The target is a bacterial DUF971 domain-containing protein.

Target sequence: MKTPIKIERIEGAGVKIKWNSGEENLLGFETLRTHCPCATCREKRGDSSHSKPITGGTSLLKVIEHTKDEELKLNQIRLIGNYAIGLDWADGHSTGIYTFQYLNELTERA

Starting nanobody, numbered sequentially along the chain: QVQLQESGGGLVQAGGSLRLSCAASGNESVFLAMGWYRQAPGKEREFVAAIYRDGPLGYADSVKGRFTISRDNAKNTVYLQMNSLKPEDTAVYYCASIFDDYWGQGTQVTVSS

Co-folded model of the target and the binder:
Amino acid sequence: MKTPIKIERIEGAGVKIKWNSGEENLLGFETLRTHCPCATCREKRGDSSHSKPITGGTSLLKVIEHTKDEELKLNQIRLIGNYAIGLDWADGHSTGIYTFQYLNELTERA
Amino acid sequence: QVQLQESGGGLVQAGGSLRLSCAASGNESVFLAMGWYRQAPGKEREFVAAIYRDGPLGYADSVKGRFTISRDNAKNTVYLQMNSLKPEDTAVYYCASIFDDYWGQGTQVTVSS
């Protein structure tokens, strides 16, 4: 099983992972953010099995938005147990639990 | 604020032993997953050994059987016992968190033939 032996934030690029296999991979901040595994982010991607009734006629597009820079600026990486990391983004998003298996899957999709 | 401080480096003859220490202060969660890395002049920094809360995770092939990583949770300290040292082990040795960008200042190990 692949387990990280070093993770580094690379400014302007992403998170570099060195695995116990000897492999090194770089996951861009955009890749990590858009594939955040939390329930809210999975729903936005359509990954959940949830269906909703069609709502009628009116949408309100005004939302207080963080900049794309804040959404992609990674402030901290936290160890969760001995199987996952959490990522704390500058816009306050911190709810994703990225298992080591999931991180490896993301490196394989790139 | 997290601080990592290495100690125990020095000059030793080939075949000798050294024990490095890495004391962590500040956020105790950084101590849960730590590693040793080394950099010889003109070379890239390379992995030596890593330890998680449950014990040693692994070693670089070049040091297996000679180096042992361990931890003392009461002192928030990680150790690297280096036996059967070779001249190619000469490097600056760094401890670091595995999961973020906290690094020690490094300690020089020099192995003479």

All structures and effects described here come from computational prediction, and none has been measured.

## Round 1: positions 32 and 99

Together, p.Leu32Arg in CDR1 and p.Phe99Gly in CDR3 are expected to hurt. In the parent, Leu32 grazes target Leu79, while Phe99 lies against target Pro4, Ile7, Leu79, Ile85 and Phe100. The variant cannot be placed reliably. Stripping the ring from this hydrophobic patch is a plausible cause, though the new charge may contribute.

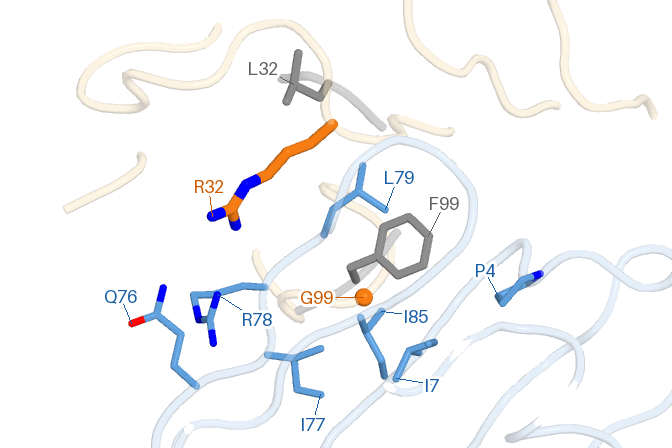
Substitutions p.Leu32Arg and p.Phe99Gly laid onto the parent's pose near target Ile7, Leu79 and Ile85, with old side chains gray, new ones orange and target residues blue. Only one of the repeated predictions is pictured each time, with dashes for its possible hydrogen bonds; the text follows the consensus of the predictions, so the two can differ.

## Round 2: position 99

The predicted effect of p.Phe99Glu is negative, and no dependable binding mode emerges. A carboxylate is costly to remove from water, and the nonpolar target residues around the parent's ring probably offer it little in return.

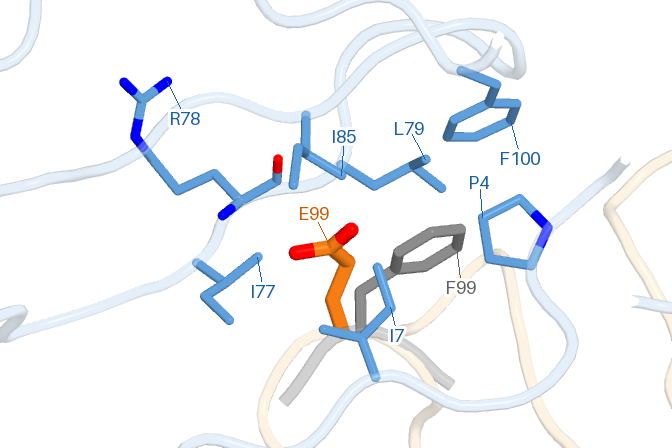
Substitution p.Phe99Glu laid onto the parent's pose near target Pro4, Ile7 and Leu79.

## Round 3: position 99

With p.Phe99Ile, the design comes out ahead in the prediction and becomes the parent. Ile99 keeps target Ile7 and Leu79, gives up Pro4, Ile85 and Phe100, and reaches Ile77. Binder Asp100 now leans on target Arg9, while binder Asp101 loses its hydrogen bond to that residue's backbone. A compact, branched hydrophobe seems to fit better than the ring.

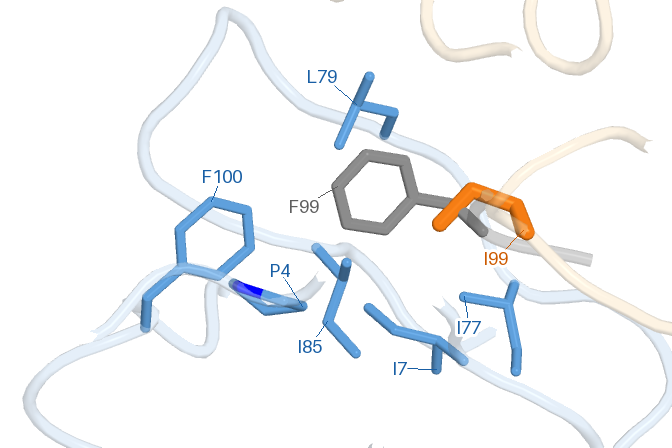
Substitution p.Phe99Ile with target Ile7, Ile77 and Leu79.

## Round 4: positions 52, 97, 99 and 100

Combining p.Tyr52Phe in CDR2 with p.Ser97Gly, p.Ile99Ala and p.Asp100Tyr in CDR3 is computed to be strongly unfavorable. No credible complex results. The substitutions remove a hydroxyl bonded to the backbone of target Pro4, most of the hydrophobic side chain at 99, and the acid paired with target Arg9. Their separate costs are unknown.

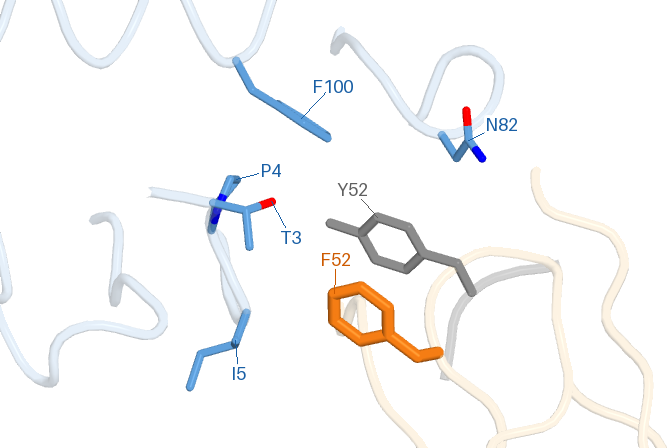
Substitution p.Tyr52Phe with target Thr3, Pro4, Asn82 and Phe100.

## Round 5: positions 52 and 54

The CDR2 pair p.Tyr52Phe and p.Asp54Glu is expected to make little difference, and the parent stays. Phe52 retains the ring contacts with target Thr3, Asn82 and Phe100 but cannot hydrogen-bond to Pro4. Glu54 only brushes target Asn82, to which Asp54 was hydrogen-bonded. Both bonds appear dispensable here.

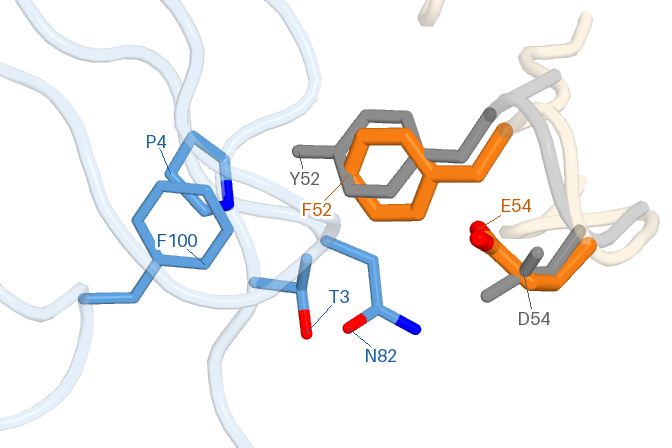
Substitutions p.Tyr52Phe and p.Asp54Glu with target Thr3, Pro4 and Asn82.

## Round 6: position 99

The p.Ile99Ser variant is expected to be a much weaker binder. Its position on the target becomes uncertain. Small, polar serine presumably cannot fill the space isoleucine occupies among target Ile7, Ile77 and Leu79.

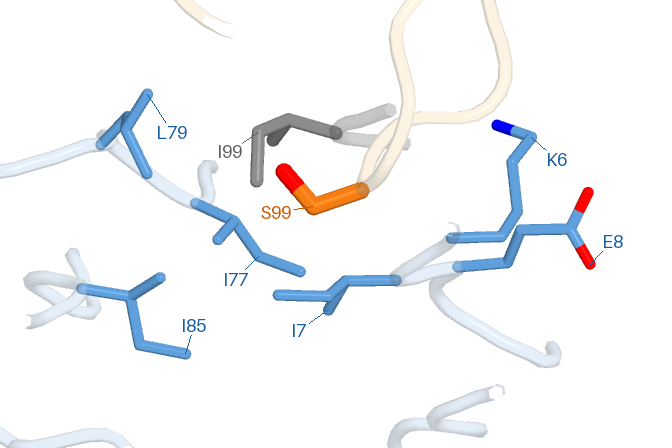
Substitution p.Ile99Ser laid onto the parent's pose near target Ile7, Ile77 and Leu79.

## Round 7: position 58

In CDR2, p.Gly58Val is expected to help greatly and is carried forward. Glycine makes no lasting contact, whereas valine rests against target Thr3 and Ile5, probably covering nonpolar surface that was unused. The loop's other contacts adjust: binder Leu57 leaves Thr3, and the backbone of binder Gly55 hydrogen-bonds to target Asn82.

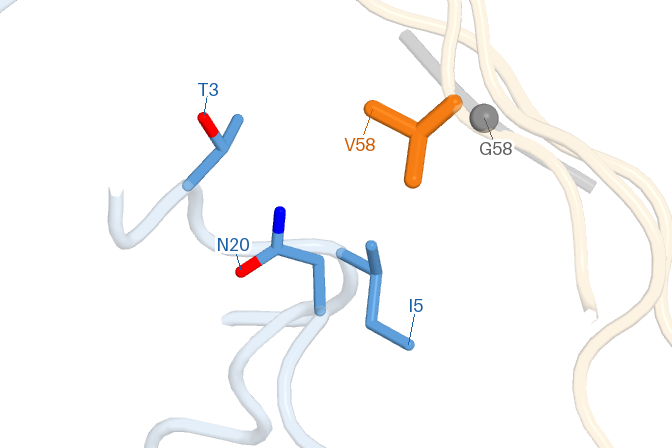
Substitution p.Gly58Val with target Thr3, Ile5 and Asn20.

## Round 8: positions 32, 52, 55 and 98

A variant carrying p.Leu32Phe, p.Tyr52Met, p.Gly55Leu and p.Ile98Phe falls far behind in the prediction. It has no well-defined placement. In the parent, Leu32 and Tyr52 meet target Leu79, Gly55 bonds to target Asn82, and Ile98 touches target Ile5 and Lys6 while pairing backbones with Ile7. Crowding or loss of the ring at 52 could be responsible.

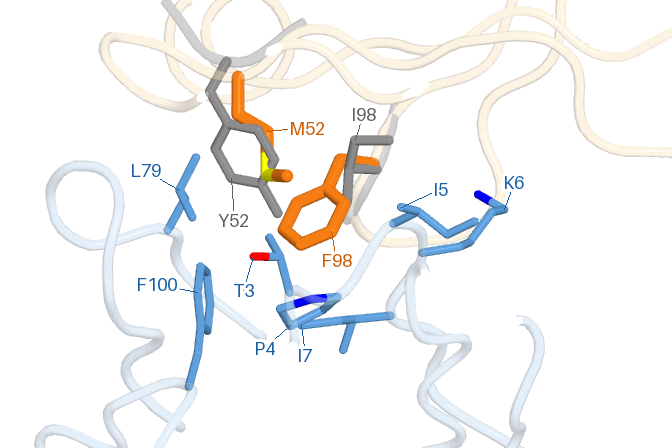
Substitutions p.Ile98Phe and p.Tyr52Met with target Thr3, Ile5, Ile7 and Leu79.

## Round 9: position 100

The predicted effect of p.Asp100Glu is roughly neutral, so the parent is retained. Glutamate preserves the salt bridge to target Arg9 and the main-chain hydrogen bonds with Lys6 and Ile7. It also touches target Ile77 and bonds to its backbone, without evident benefit. Either acid seems to serve.

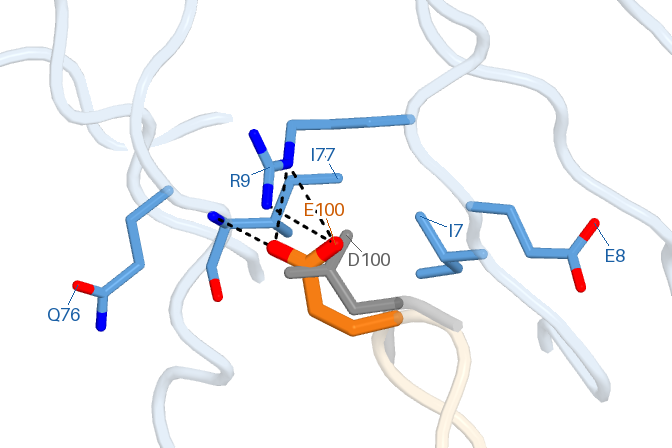
Substitution p.Asp100Glu with target Ile7, Arg9 and Ile77.

## Round 10: positions 32 and 56

Introducing p.Leu32Asp with p.Pro56Tyr in CDR2 leaves the prediction essentially unchanged, and the pair is set aside. Asp32 still meets target Leu79, and Tyr56 lies against target Thr3, which proline only skimmed. Binder Asp54 takes over from Gly55 in hydrogen-bonding to target Asn82. These exchanges may simply balance.

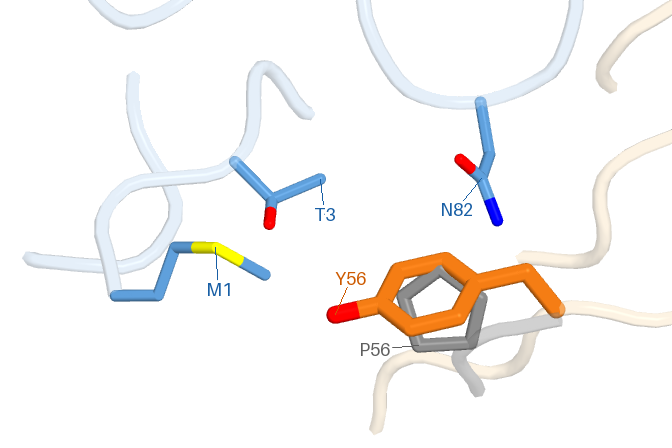
Substitution p.Pro56Tyr with target Met1, Thr3 and Asn82.

## Round 11: positions 32, 33, 56 and 100

The set p.Leu32Asp, p.Ala33Gly, p.Pro56Tyr and p.Asp100Glu is computed to be favorable, and all four enter the parent. Tyr56 now covers target Thr3 and Asn82, Glu100 lies along its salt-bridge partner Arg9, and binder Val58 reaches target Asn20. Binder Tyr37 and Ile98 lose contact with target Lys6.

Only Gly33, in CDR1, is new relative to the two neutral rounds, yet like alanine it scarcely touches target Leu79. It may let its neighbors settle, but the gain could equally depend on the combination.

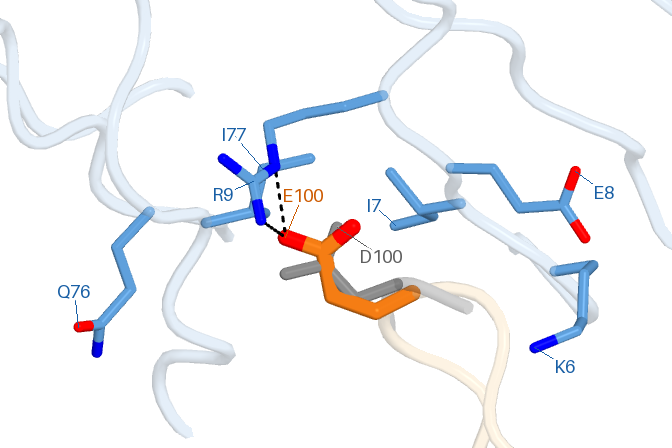
Substitution p.Asp100Glu with target Lys6, Ile7 and Arg9.

## Round 12: positions 33 and 56

Pairing p.Gly33Lys with p.Tyr56Trp is expected to hurt badly. The modelled complex is too uncertain to read. Lysine brings length and charge close to target Leu79, and tryptophan enlarges the ring beside target Thr3 and Asn82; either might exceed the available room.

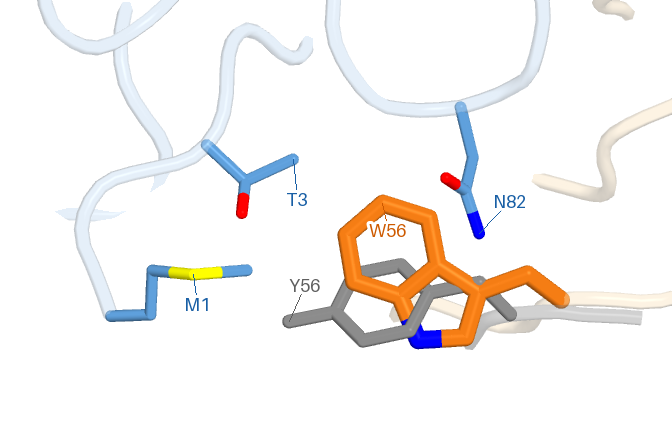
Substitution p.Tyr56Trp with target Met1, Thr3 and Asn82.

## Round 13: positions 32, 52, 56 and 98

With p.Asp32Ser, p.Tyr52Lys, p.Tyr56Ile and p.Ile98Thr, the design is expected to be a far weaker binder. No trustworthy arrangement is found. Both aromatic rings facing target Thr3 and Asn82 disappear, and the side chain beside target Ile5 becomes more polar. Lost packing is a likely reason, though no single substitution can be blamed.

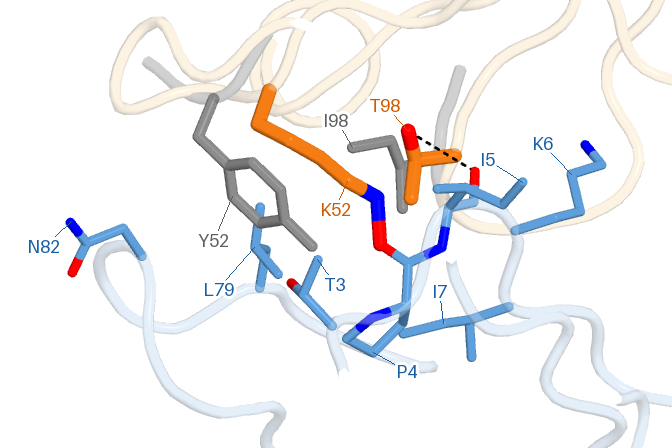
Substitutions p.Tyr52Lys and p.Ile98Thr with target Thr3, Ile5, Leu79 and Asn82.

## Round 14: positions 33, 56, 99 and 100

For p.Gly33Tyr, p.Tyr56Phe, p.Ile99Leu and p.Glu100Arg together, the predicted effect is strongly negative. Tyr33 gains a hydrogen bond to the backbone of target Pro4, but Phe56 loses target Thr3 and Leu99 loses target Ile77. Arg100 meets target Gln76, giving up the salt bridge to Arg9 and the backbone pairing with Ile7. Charge reversal is a reasonable suspect among these losses.

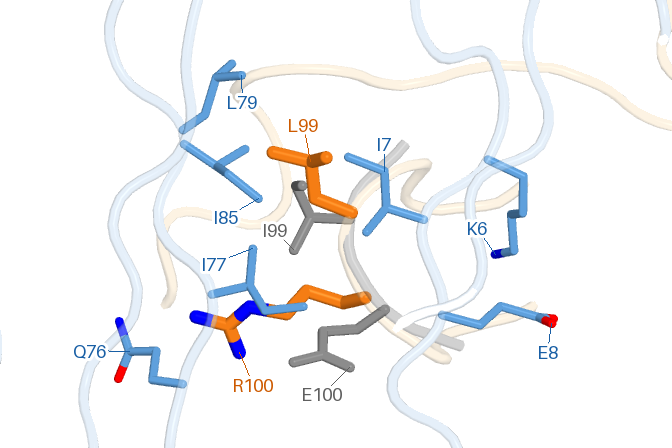
Substitutions p.Glu100Arg and p.Ile99Leu with target Ile7, Gln76, Ile77 and Leu79.

## Round 15: position 97

On its own, p.Ser97Trp is computed to be unfavorable. The main-chain hydrogen bond to target Lys6 survives, and the large ring finds no new partner. The contacts do not explain the decline.

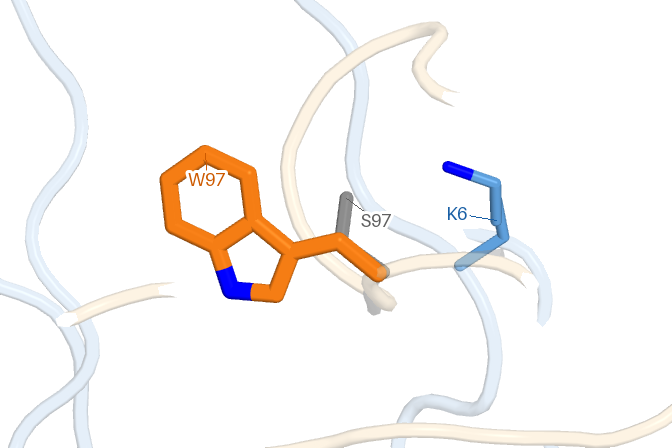
Substitution p.Ser97Trp with target Lys6.

## Round 16: position 101

The CDR3 substitution p.Asp101Tyr puts the design behind in the prediction. Asp101 sits near the like charge of target Glu8, and tyrosine replaces this with a ring contact. Binder Glu100 gains a bond to the backbone of target Ile77, while binder Val58 loses target Asn20. Relieving an apparent repulsion brings no net benefit, for reasons the contacts leave unclear.

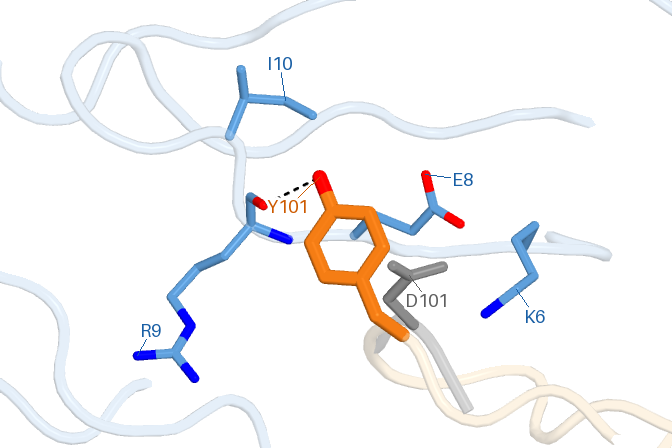
Substitution p.Asp101Tyr with target Glu8 and Arg9.

## Round 17: positions 29 and 57

Together, p.Ser29Tyr in CDR1 and p.Leu57Ala in CDR2 are expected to help, and both are kept. Tyr29 reaches target Gln76 and Arg78, whose long side chains offer a ring a surface that serine never steadily engaged. Position 57 makes no stable contact before or after. Binder Ile98 gains packing with target Ile7, Glu100 bonds to the backbone of target Arg9, and Val58 loses target Asn20. Tyr29 is the more obvious contributor, but it is not tested alone.

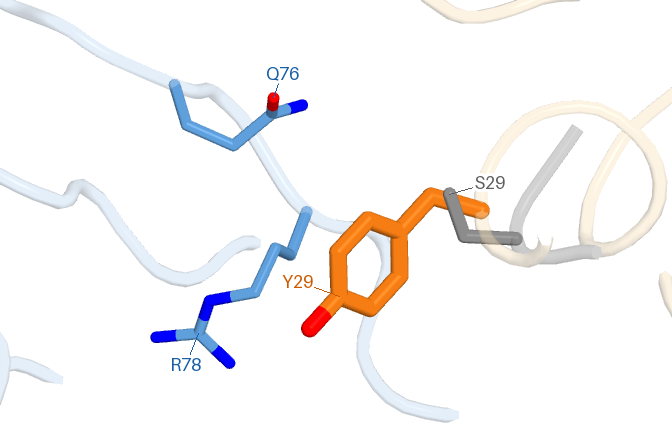
Substitution p.Ser29Tyr with target Gln76 and Arg78.

## What the predictions favor

The design from round 17 is the best overall, far ahead of the start in the prediction, with a confidently modelled interface. It carries p.Ser29Tyr, p.Leu32Asp, p.Ala33Gly, p.Pro56Tyr, p.Leu57Ala, p.Gly58Val, p.Phe99Ile and p.Asp100Glu.

Final sequence: QVQLQESGGGLVQAGGSLRLSCAASGNEYVFDGMGWYRQAPGKEREFVAAIYRDGYAVYADSVKGRFTISRDNAKNTVYLQMNSLKPEDTAVYYCASIIEDYWGQGTQVTVSS

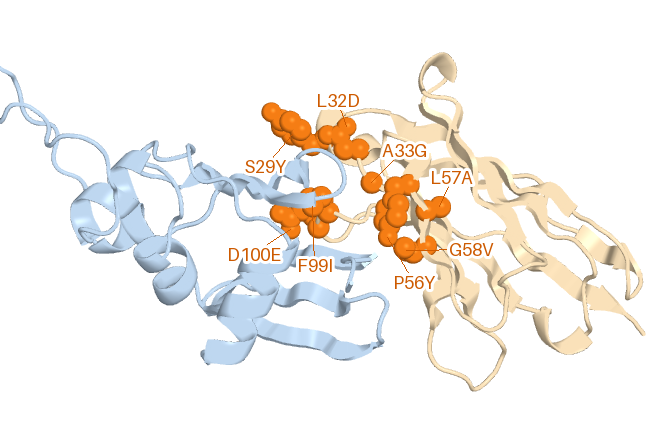
The whole final complex, with the target pale blue, the binder pale orange and side chains that differ from the start as orange spheres.

The predictions favor a CDR3 whose backbone, at positions 97, 98 and 100, hydrogen-bonds along the target strand at Lys6 and Ile7, supported by framework Tyr37, Phe47 and Trp103 around target Ile5 and Lys6. The clearest side-chain preferences are isoleucine at binder position 99, against target Ile7, Ile77 and Leu79, and valine at 58, beside target Thr3. With less direct evidence, they favor an acid at 100 for target Arg9, isoleucine at 98, aromatic rings at 52 and 56 around target Thr3 and Asn82, and tyrosine at 29 against target Gln76 and Arg78.

They disfavor serine or glutamate at 99, tryptophan at 97 and tyrosine at 101. Bulky residues at 33, loss of the ring at 52 and arginine at 100 also warrant caution, although each appears only alongside other substitutions.